The target is an aminotransferase from Frankia.

Target sequence: MARAVYDVVIRGGAECRPPTGGFYVYPDFEPLRETLAGKSVVGGESLQRHLLDNCGIAVLAGVHFGDAARALRFRTATSILYGATRAEQQAALDAPDPLAVGHVRAALDAIEAGFAELAGP

Starting binder sequence: NPPPFFFVVKSIDDFIEKLKEEMEKYKKPYPKEIKEMEKLLDTKDPDDVLKAMKFLNDVAMKYENQ

The two are predicted to dock like this:
Amino acid sequence: MARAVYDVVIRGGAECRPPTGGFYVYPDFEPLRETLAGKSVVGGESLQRHLLDNCGIAVLAGVHFGDAARALRFRTATSILYGATRAEQQAALDAPDPLAVGHVRAALDAIEAGFAELAGP
Amino acid sequence: NPPPFFFVVKSIDDFIEKLKEEMEKYKKPYPKEIKEMEKLLDTKDPDDVLKAMKFLNDVAMKYENQ
Repeated sequence: MARAVYDVVIRGGAECRPPTGGFYVYPDFEPLRETLAGKSVVGGESLQRHLLDNCGIAVLAGVHFGDAARALRFRTATSILYGATRAEQQAALDAPDPLAVGHVRAALDAIEAGFAELAGP
Repeated sequence: NPPPFFFVVKSIDDFIEKLKEEMEKYKKPYPKEIKEMEKLLDTKDPDDVLKAMKFLNDVAMKYENQ
């Protein structure tokens, strides 16, 4: 799961350290600063709100965890993408390929589309 | 699900529903905090819903550190 989200983040134009076996990714959209400024996204709070309003993605910006207000990054655990309910989570964990499970693929596709919107005009 | 939380959401109502699902784990150990989150969610204002998400994140981290 974390590797799949990392790949989506990199395709979206952000920087991110590769996952080392954990559930966490730390996307940094600094490479897109000028594009994002054109969308009135200039720091963590505006990034967080834009992602919610326009991209279908709800995260907490890095400023809530000690980053500077200008930082265009957020911190997230990716385990929620296994499912919103215990049943969905268990189904994904039991599957031979969690990335082929319908709701997991739908979540990853939505994230990729949201990051593409963020990176676009 | 461990914090920091991350959701794919279709609408503000969908976001609220997903937050309420995560809140269930904390109703018994943190009933006052859950009631405060519910007040924020009742406004349906995206700023308040995001505040509720942050508050839930803080409670979840506190719970894991017991």

All structures and effects described here come from a computational model, so they are plausible predictions that no experiment has checked.

The first round puts M53S and K54A into the binder, and predicted affinity decreases sharply. In the starting design, these neighbors on the binder's third helix both reach the target: Met53 lies against its Ala58, Val59 and Leu60, and Lys54 against its His64. The variant cannot be placed reliably, but such short replacements probably leave that surface uncovered. The starting sequence remains the working design.

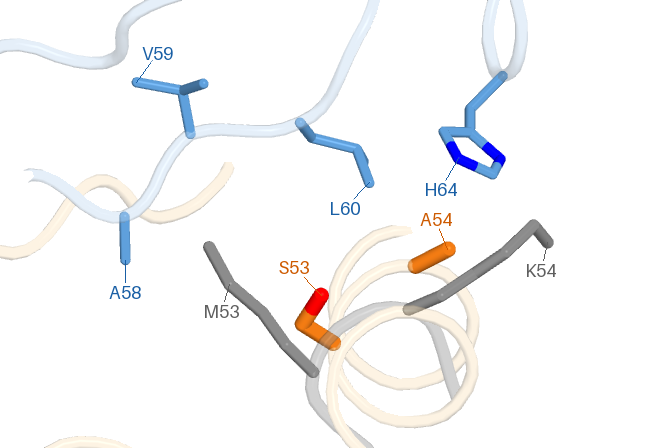
M53S and K54A near target Ala58, Val59, Leu60 and His64, with old side chains in gray, new ones in orange and target residues in blue. These views use one predicted model apiece and draw its polar contacts as dashes; the text follows the consensus of the predictions, so the two can differ.

Next come V8L and F15Y, which are strongly disfavored by the calculation. Val8, in the binder's N-terminal loop, rests on target Ile111, while Phe15, in its first helix, covers target Leu52 and Ala58. No dependable binding mode emerges. Extra bulk at position 8 or a hydroxyl in the nonpolar contact at position 15 could each be responsible.

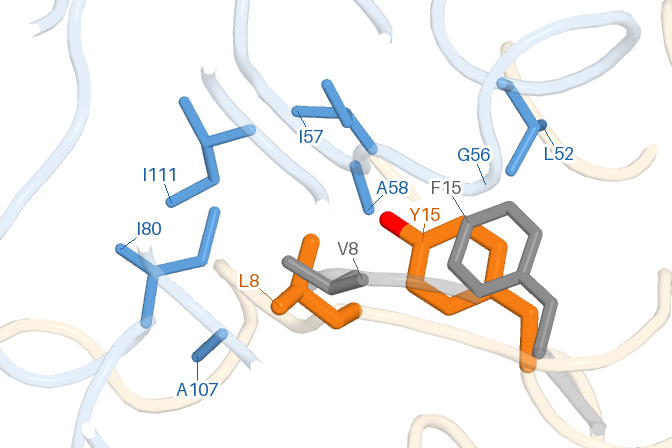
V8L and F15Y with target Leu52, Ala58 and Ile111 among the surrounding residues.

Round 3 combines P3G, E22Q and K54L for a predicted gain. Binder positions 3 and 22 only graze the target before and after, the former at Tyr24 and Ala77 and the latter at Ile80. Leu54 keeps the contact Lys54 had with target His64 and also reaches Leu60, while the binder's Asn1 leaves target Ile80. A hydrophobic side chain meeting an exposed leucine is a plausible explanation, although K54L is not tested alone. All three substitutions enter the working design.

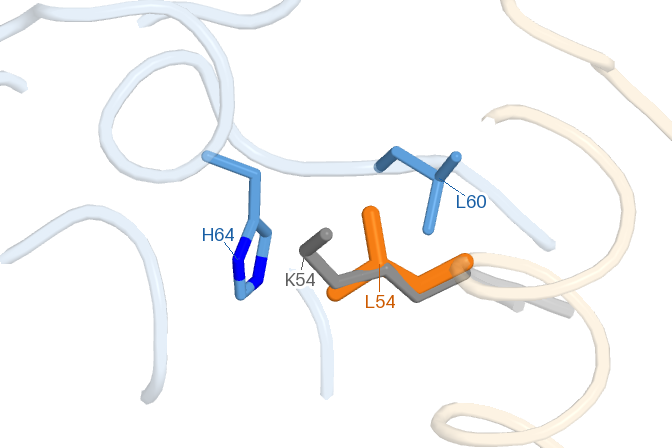
K54L beside target Leu60 and His64.

With V8F, K18M and M53I, the predicted loss is large. In the working design, Val8 sits against target Ala107 and Ile111, Lys18 touches target Ala84, and Met53 spans the target's Ala58 to Leu60. The variant's placement is too uncertain to interpret. Phenylalanine may crowd the valine's site, and branched isoleucine may lack methionine's reach.

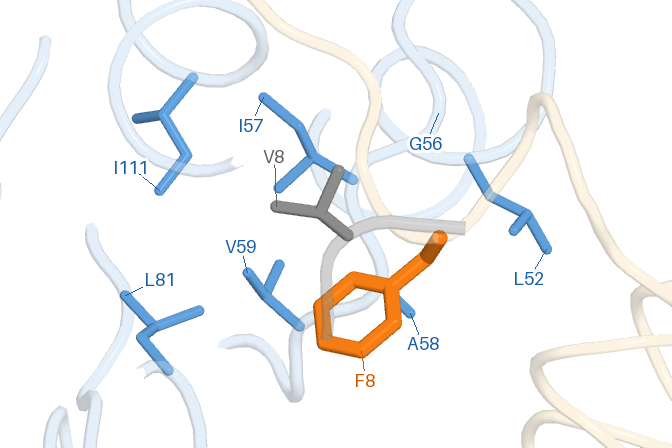
V8F, laid onto the earlier design's pose, near target Ile57, Val59, Leu81 and Ile111.

F6V, F15N and L54V are expected to reduce affinity greatly. The binder's Phe6 occupies a largely hydrophobic patch formed by target Ile57, Val59, Thr76, Leu81 and Ile111. Shrinking it, along with Phe15 over target Leu52 and Leu54 over target Leu60, removes nonpolar surface from several parts of the interface at once. That may be why no convincing complex results.

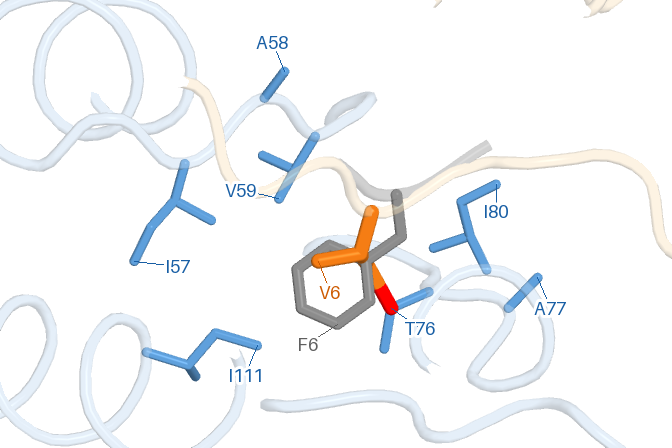
F6V with target Ile57, Val59, Thr76 and Ile111.

Round 6 tries P4L and V8R, and predicted affinity again falls steeply. The binder's Pro4 nestles against target Tyr24, Phe65 and Arg75, and its backbone hydrogen-bonds to that of Ala77. Leucine gives up proline's rigidity, while arginine brings a charge to the nonpolar site beside target Ala107 and Ile111. Either could be costly, but there is no trustworthy structure to inspect.

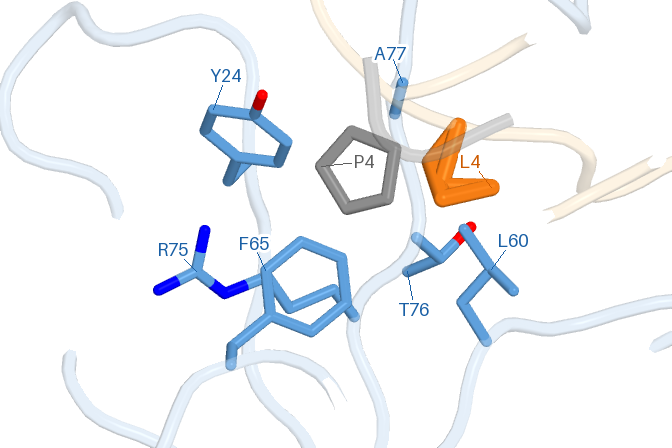
P4L near target Tyr24, Phe65, Arg75 and Ala77.

The calculation strongly disfavors F7L, V8E and F15Y together. The binder's Phe7 touches target Ala58 and Ile80 and forms a backbone hydrogen bond with Ala58. Leucine could in principle keep that bond, but the variant's position is unresolved. Position 8 has now received larger hydrophobic residues and both charges without success, which suggests a preference for something small and nonpolar, though other substitutions accompany each attempt.

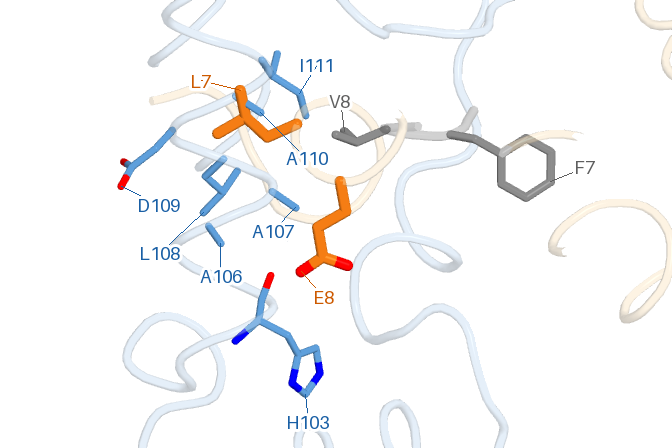
V8E from the F7L and V8E variant, laid onto the earlier design's pose, near target Ala107, Ala110 and Ile111.

P4A with F6Y gives a large predicted loss, this time with a structure to examine. Ala4 retains the backbone bond to target Ala77 and picks up Thr76, but no longer reaches Phe65. Tyr6 keeps target Val59, Thr76 and Ile111, while exchanging Ile57 and Leu81 for Ile80. The hydroxyl may be shifting the ring out of a greasy site where it would be expensive to bury.

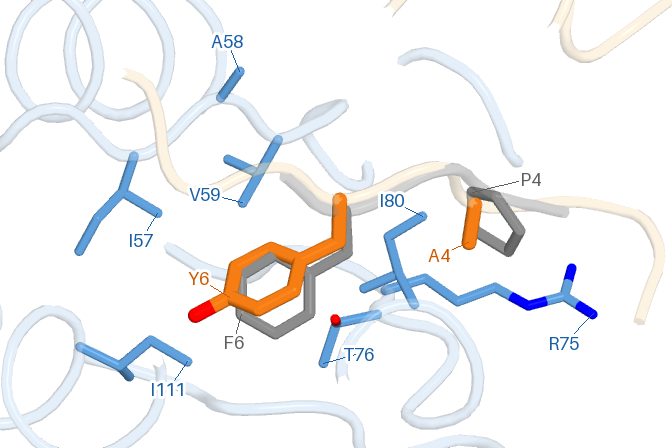
F6Y from the P4A and F6Y variant, with target Ile57, Val59, Thr76, Ile80 and Ile111.

Round 9 pairs N1K with F6Y, and this too is expected to reduce affinity substantially. The binder's Asn1 touches target Phe23 in the working design, but the new contacts cannot be established. Since Pro4 is intact here, suspicion grows that tyrosine suits the patch around target Ile57 and Leu81 poorly, although the terminal lysine could contribute.

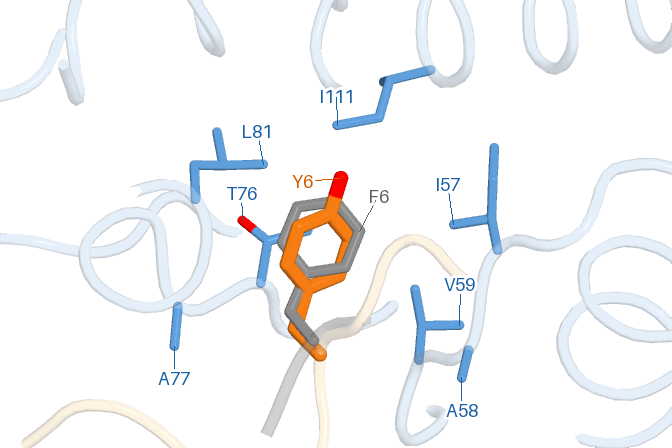
F6Y near target Ile57, Val59, Leu81 and Ile111.

For F7W and M53L, predicted affinity decreases. Trp7 preserves the backbone bond to target Ala58 and the contact with Ile80, yet no longer packs against Ala58. Leu53 holds only target Leu60, letting go of Ala58 and Val59. The binder's Val8 gains target Ala110, but that apparently does not make up for the poorer coverage around Ala58.

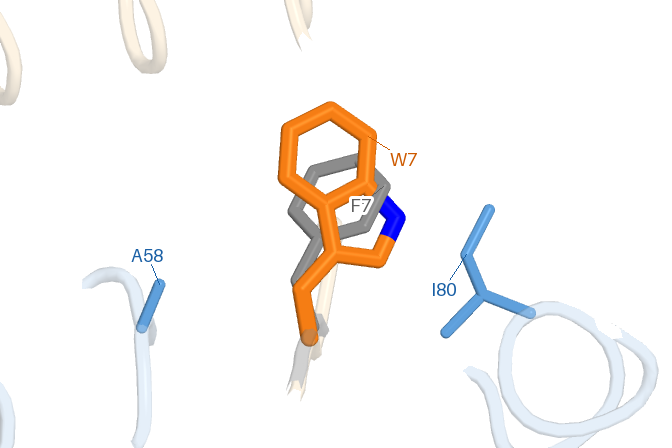
F7W with target Ala58 and Ile80.

D47N and L50Q, both in the binder's third helix, produce a heavy predicted loss. Asp47 forms a salt bridge with target Arg49, and Leu50 leans on target Gln48 and Leu52. The model finds no reliable arrangement for the variant. Asparagine lacks the charge for the bridge and glutamine is a poor partner for leucine, so two kinds of interaction are probably weakened together.

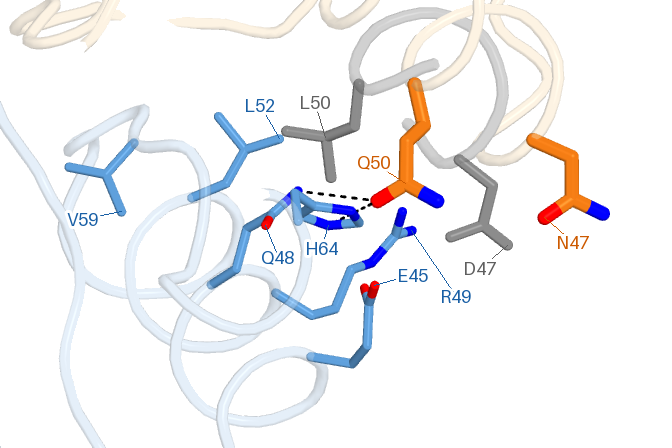
D47N and L50Q near target Gln48, Arg49 and Leu52.

In round 12, F15L and L54E are disfavored by the calculation. Leu15 still meets target Leu52 and Ala58. Glu54 touches and hydrogen-bonds to target His64 but gives up Leu60, and the binder's Leu50 loses target Gln48 as its Pro4 gains Thr76. Read alongside round 3, this hints that covering Leu60 is worth more than a polar bond to His64, though the smaller residue at position 15 may also cost something.

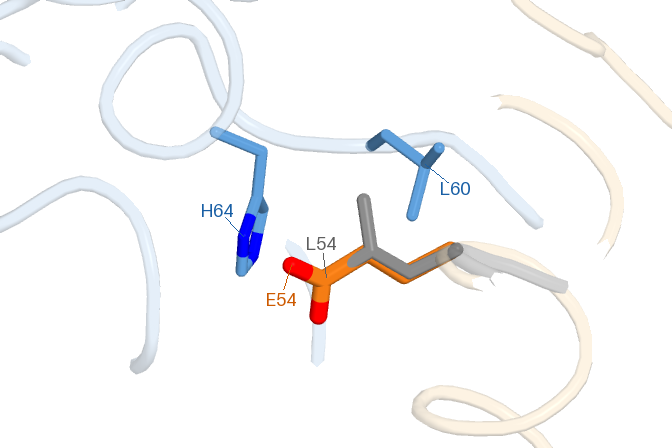
L54E beside target Leu60 and His64.

Predicted affinity drops markedly with N1W, F15Y and D47Q. These alter the binder's contacts with target Phe23, the Leu52 and Ala58 surface, and Arg49, respectively, and the resulting complex is too uncertain to read. Every variant carrying Tyr15 or a neutral residue at position 47 has fared badly. That fits a need for a nonpolar group at the former and an acid at the latter, without proving either.

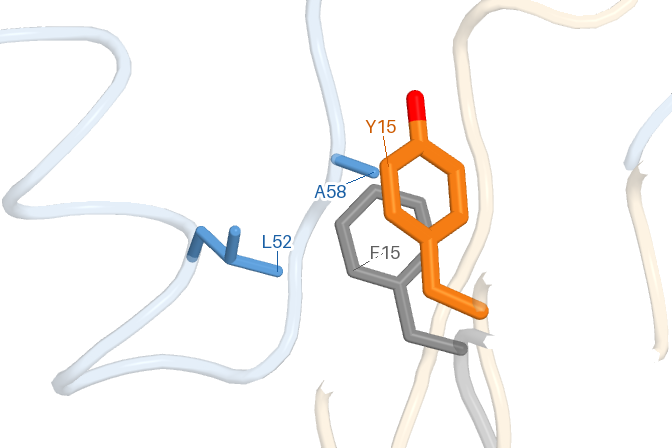
F15Y with target Leu52 and Ala58.

Round 14 introduces F6I, E21R and M53V, for a large predicted loss. Ile6 keeps the target partners of Phe6 and adds hydrogen bonds involving the backbone at target Thr76 and Ala77, while the binder's Phe5 settles onto Ala77 and Ile80. Position 21 remains peripheral, near target Ala84. Val53, however, retains only target Leu60, and the binder's Pro4, Pro46 and Leu50 lose target Arg75, Arg49 and Gln48, respectively. A loosened third helix may outweigh the new loop contacts.

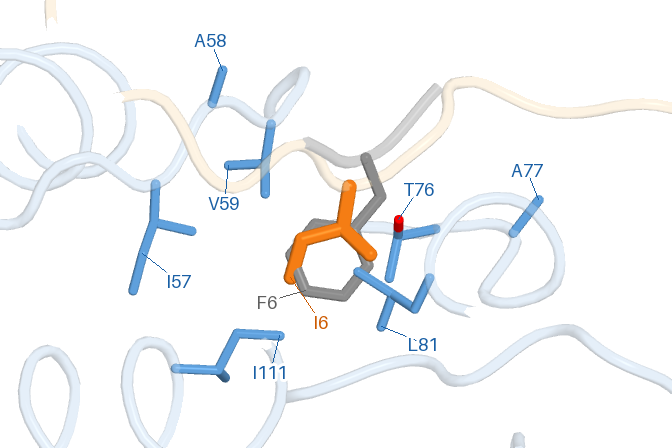
F6I with target Ile57, Val59, Thr76, Ala77, Leu81 and Ile111.

V9A and P46V are also strongly disfavored by the calculation. The binder's Val9 lies against target Gly56 and hydrogen-bonds to it through the backbone, while Pro46 touches target Arg49. With no credible structure, the cause is open. Alanine favors an extended backbone less than valine does, and removing a proline near the start of the third helix could disturb the neighboring Asp47.

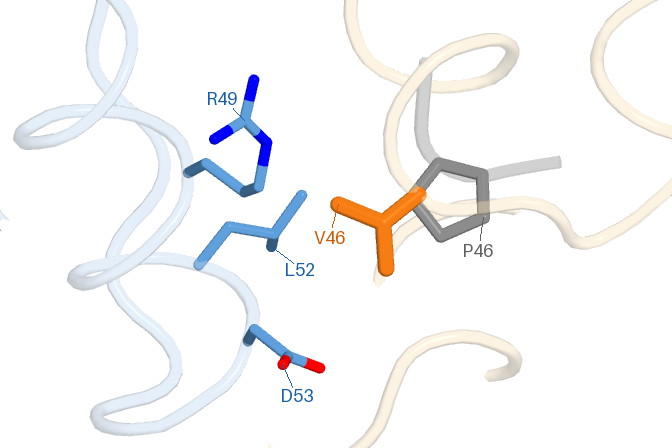
P46V near target Arg49, Leu52 and Asp53.

The combination of P4I and L50Y is expected to reduce affinity. Ile4 touches target Phe65, Arg75 and Thr76, but loses Tyr24 and the backbone bond to Ala77. Tyr50 keeps target Gln48 and Leu52 and adds a hydrogen bond to the Gln48 backbone, while the binder's Met53 slips off target Ala58. The new bond seems insufficient to offset what is lost.

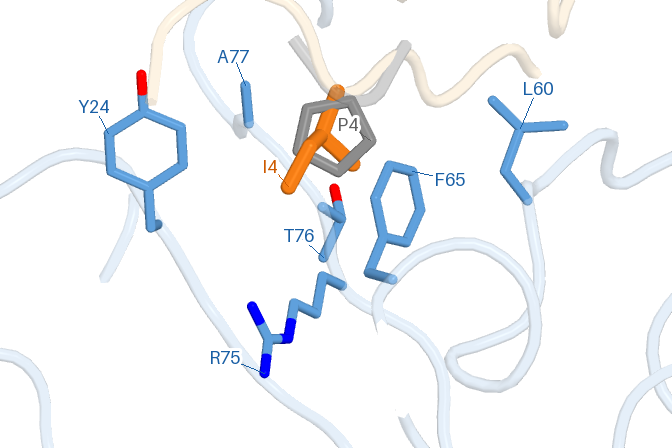
P4I with target Tyr24, Phe65, Arg75, Thr76 and Ala77.

Round 17 makes F6M and E21I, and predicted affinity increases. Met6 keeps target Val59, Thr76 and Ile111, trades Ile57 and Leu81 for Phe74, and gains backbone hydrogen bonding with Thr76 and Ala77. The binder's Pro4 loses target Arg75 but also bonds to Thr76, and its Phe5 packs against Ala77 and Ile80. Ile21 only brushes target Ala84.

Flexible methionine may let the loop lie closer than an aromatic ring allows. Ile6 made similar backbone bonds in a variant that fared badly, so those bonds are no guarantee, but that variant also lacked Met53. A contribution from E21I cannot be excluded, and both substitutions join the working design.

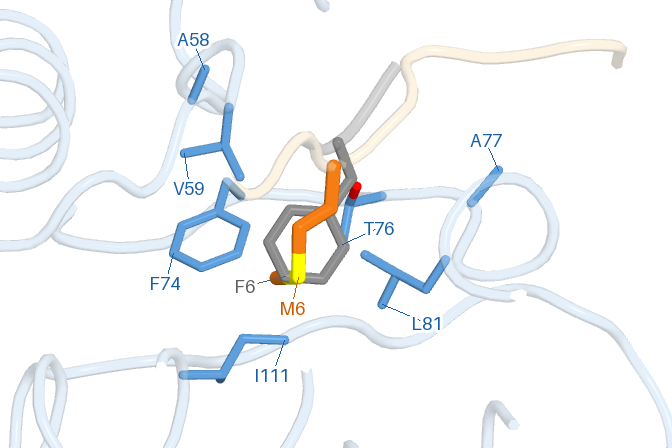
F6M with target Val59, Phe74, Thr76, Ala77 and Ile111.

M6F together with L50H brings a predicted loss. The restored Phe6 regains target Ile57 and Leu81 but gives up Phe74 and the backbone bonds. The binder's Pro4 returns to target Arg75, losing Leu60 and its bond to Thr76, and Phe5 leaves Ala77. This reversal supports the idea that position 6 governs how the loop sits. His50 keeps target Gln48 and Leu52, though its greater polarity may share the blame.

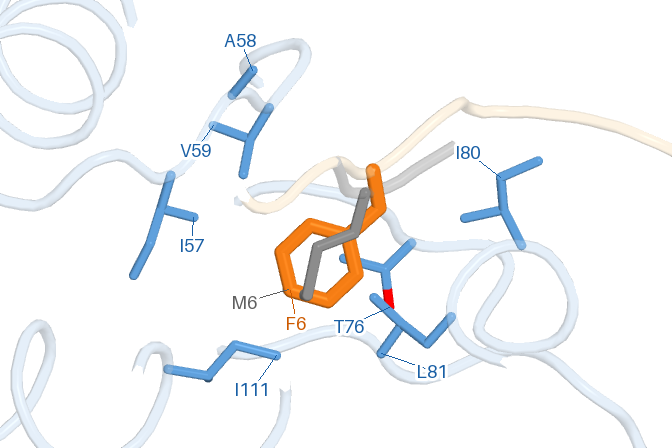
M6F with target Ile57, Val59, Thr76, Leu81 and Ile111.

With F7T, P46W and L54F, predicted affinity decreases steeply. The binder's Phe7 supplies a backbone bond to target Ala58, Pro46 meets target Arg49, and Leu54 covers target Leu60 and His64. No well-defined complex is obtained. Removing the ring at position 7 or crowding the third helix with aromatics could each explain the result.

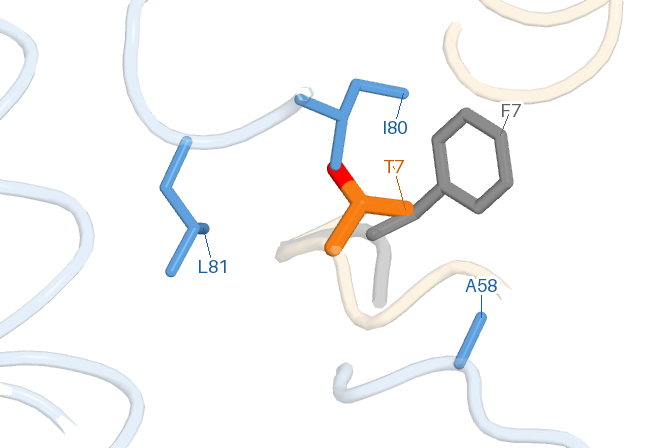
F7T near target Ala58, Ile80 and Leu81.

The best design overall is the one from round 17, carrying P3G, F6M, E21I, E22Q and K54L. It is strongly favored over the start by the calculation, and its interface is modelled with confidence.

Final binder sequence: NPGPFMFVVKSIDDFIEKLKIQMEKYKKPYPKEIKEMEKLLDTKDPDDVLKAMLFLNDVAMKYENQ

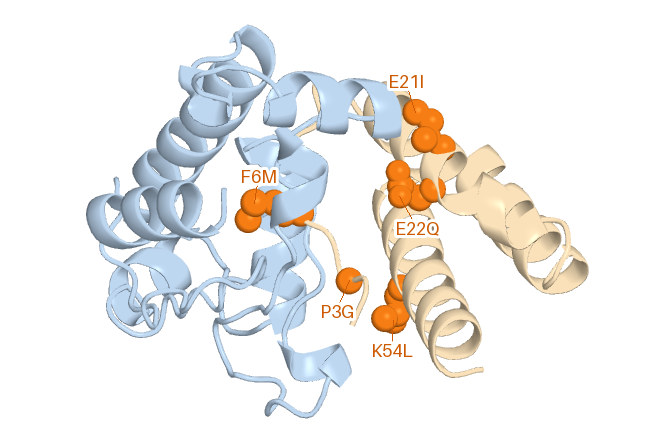
The whole final complex, with the target in pale blue, the binder in pale orange and side chains that differ from the start as orange spheres.

For this target, the predictions favor an extended binder loop held by backbone hydrogen bonds, from Pro4 and Met6 to target Thr76 and Ala77, from Phe7 to Ala58, and from Val9 to Gly56. Along that loop they favor proline at position 4, a flexible hydrophobic side chain at 6 facing target Val59, Phe74 and Ile111, phenylalanine at 5 and 7, and compact valines at 8 and 9.

From the binder's helices, they favor phenylalanine at 15 over target Leu52 and Ala58, and proline at 46 with an acid at 47 beside Arg49. Leucine suits position 50 against target Gln48 and Leu52, and position 54 against Leu60 and His64. Position 53 appears to need methionine's long, unbranched chain to span target Ala58 to Leu60, with the untested Asn57 nearby on Leu60 and Phe65.

The changes to avoid are tyrosine at 6 or 15, bulk or charge at 8, shorter or branched residues at 53, neutralizing 47, and giving up nonpolar coverage for a side-chain hydrogen bond. Because every round changes several residues, these preferences are inferences, firmest where the same pattern recurs with different accompanying substitutions.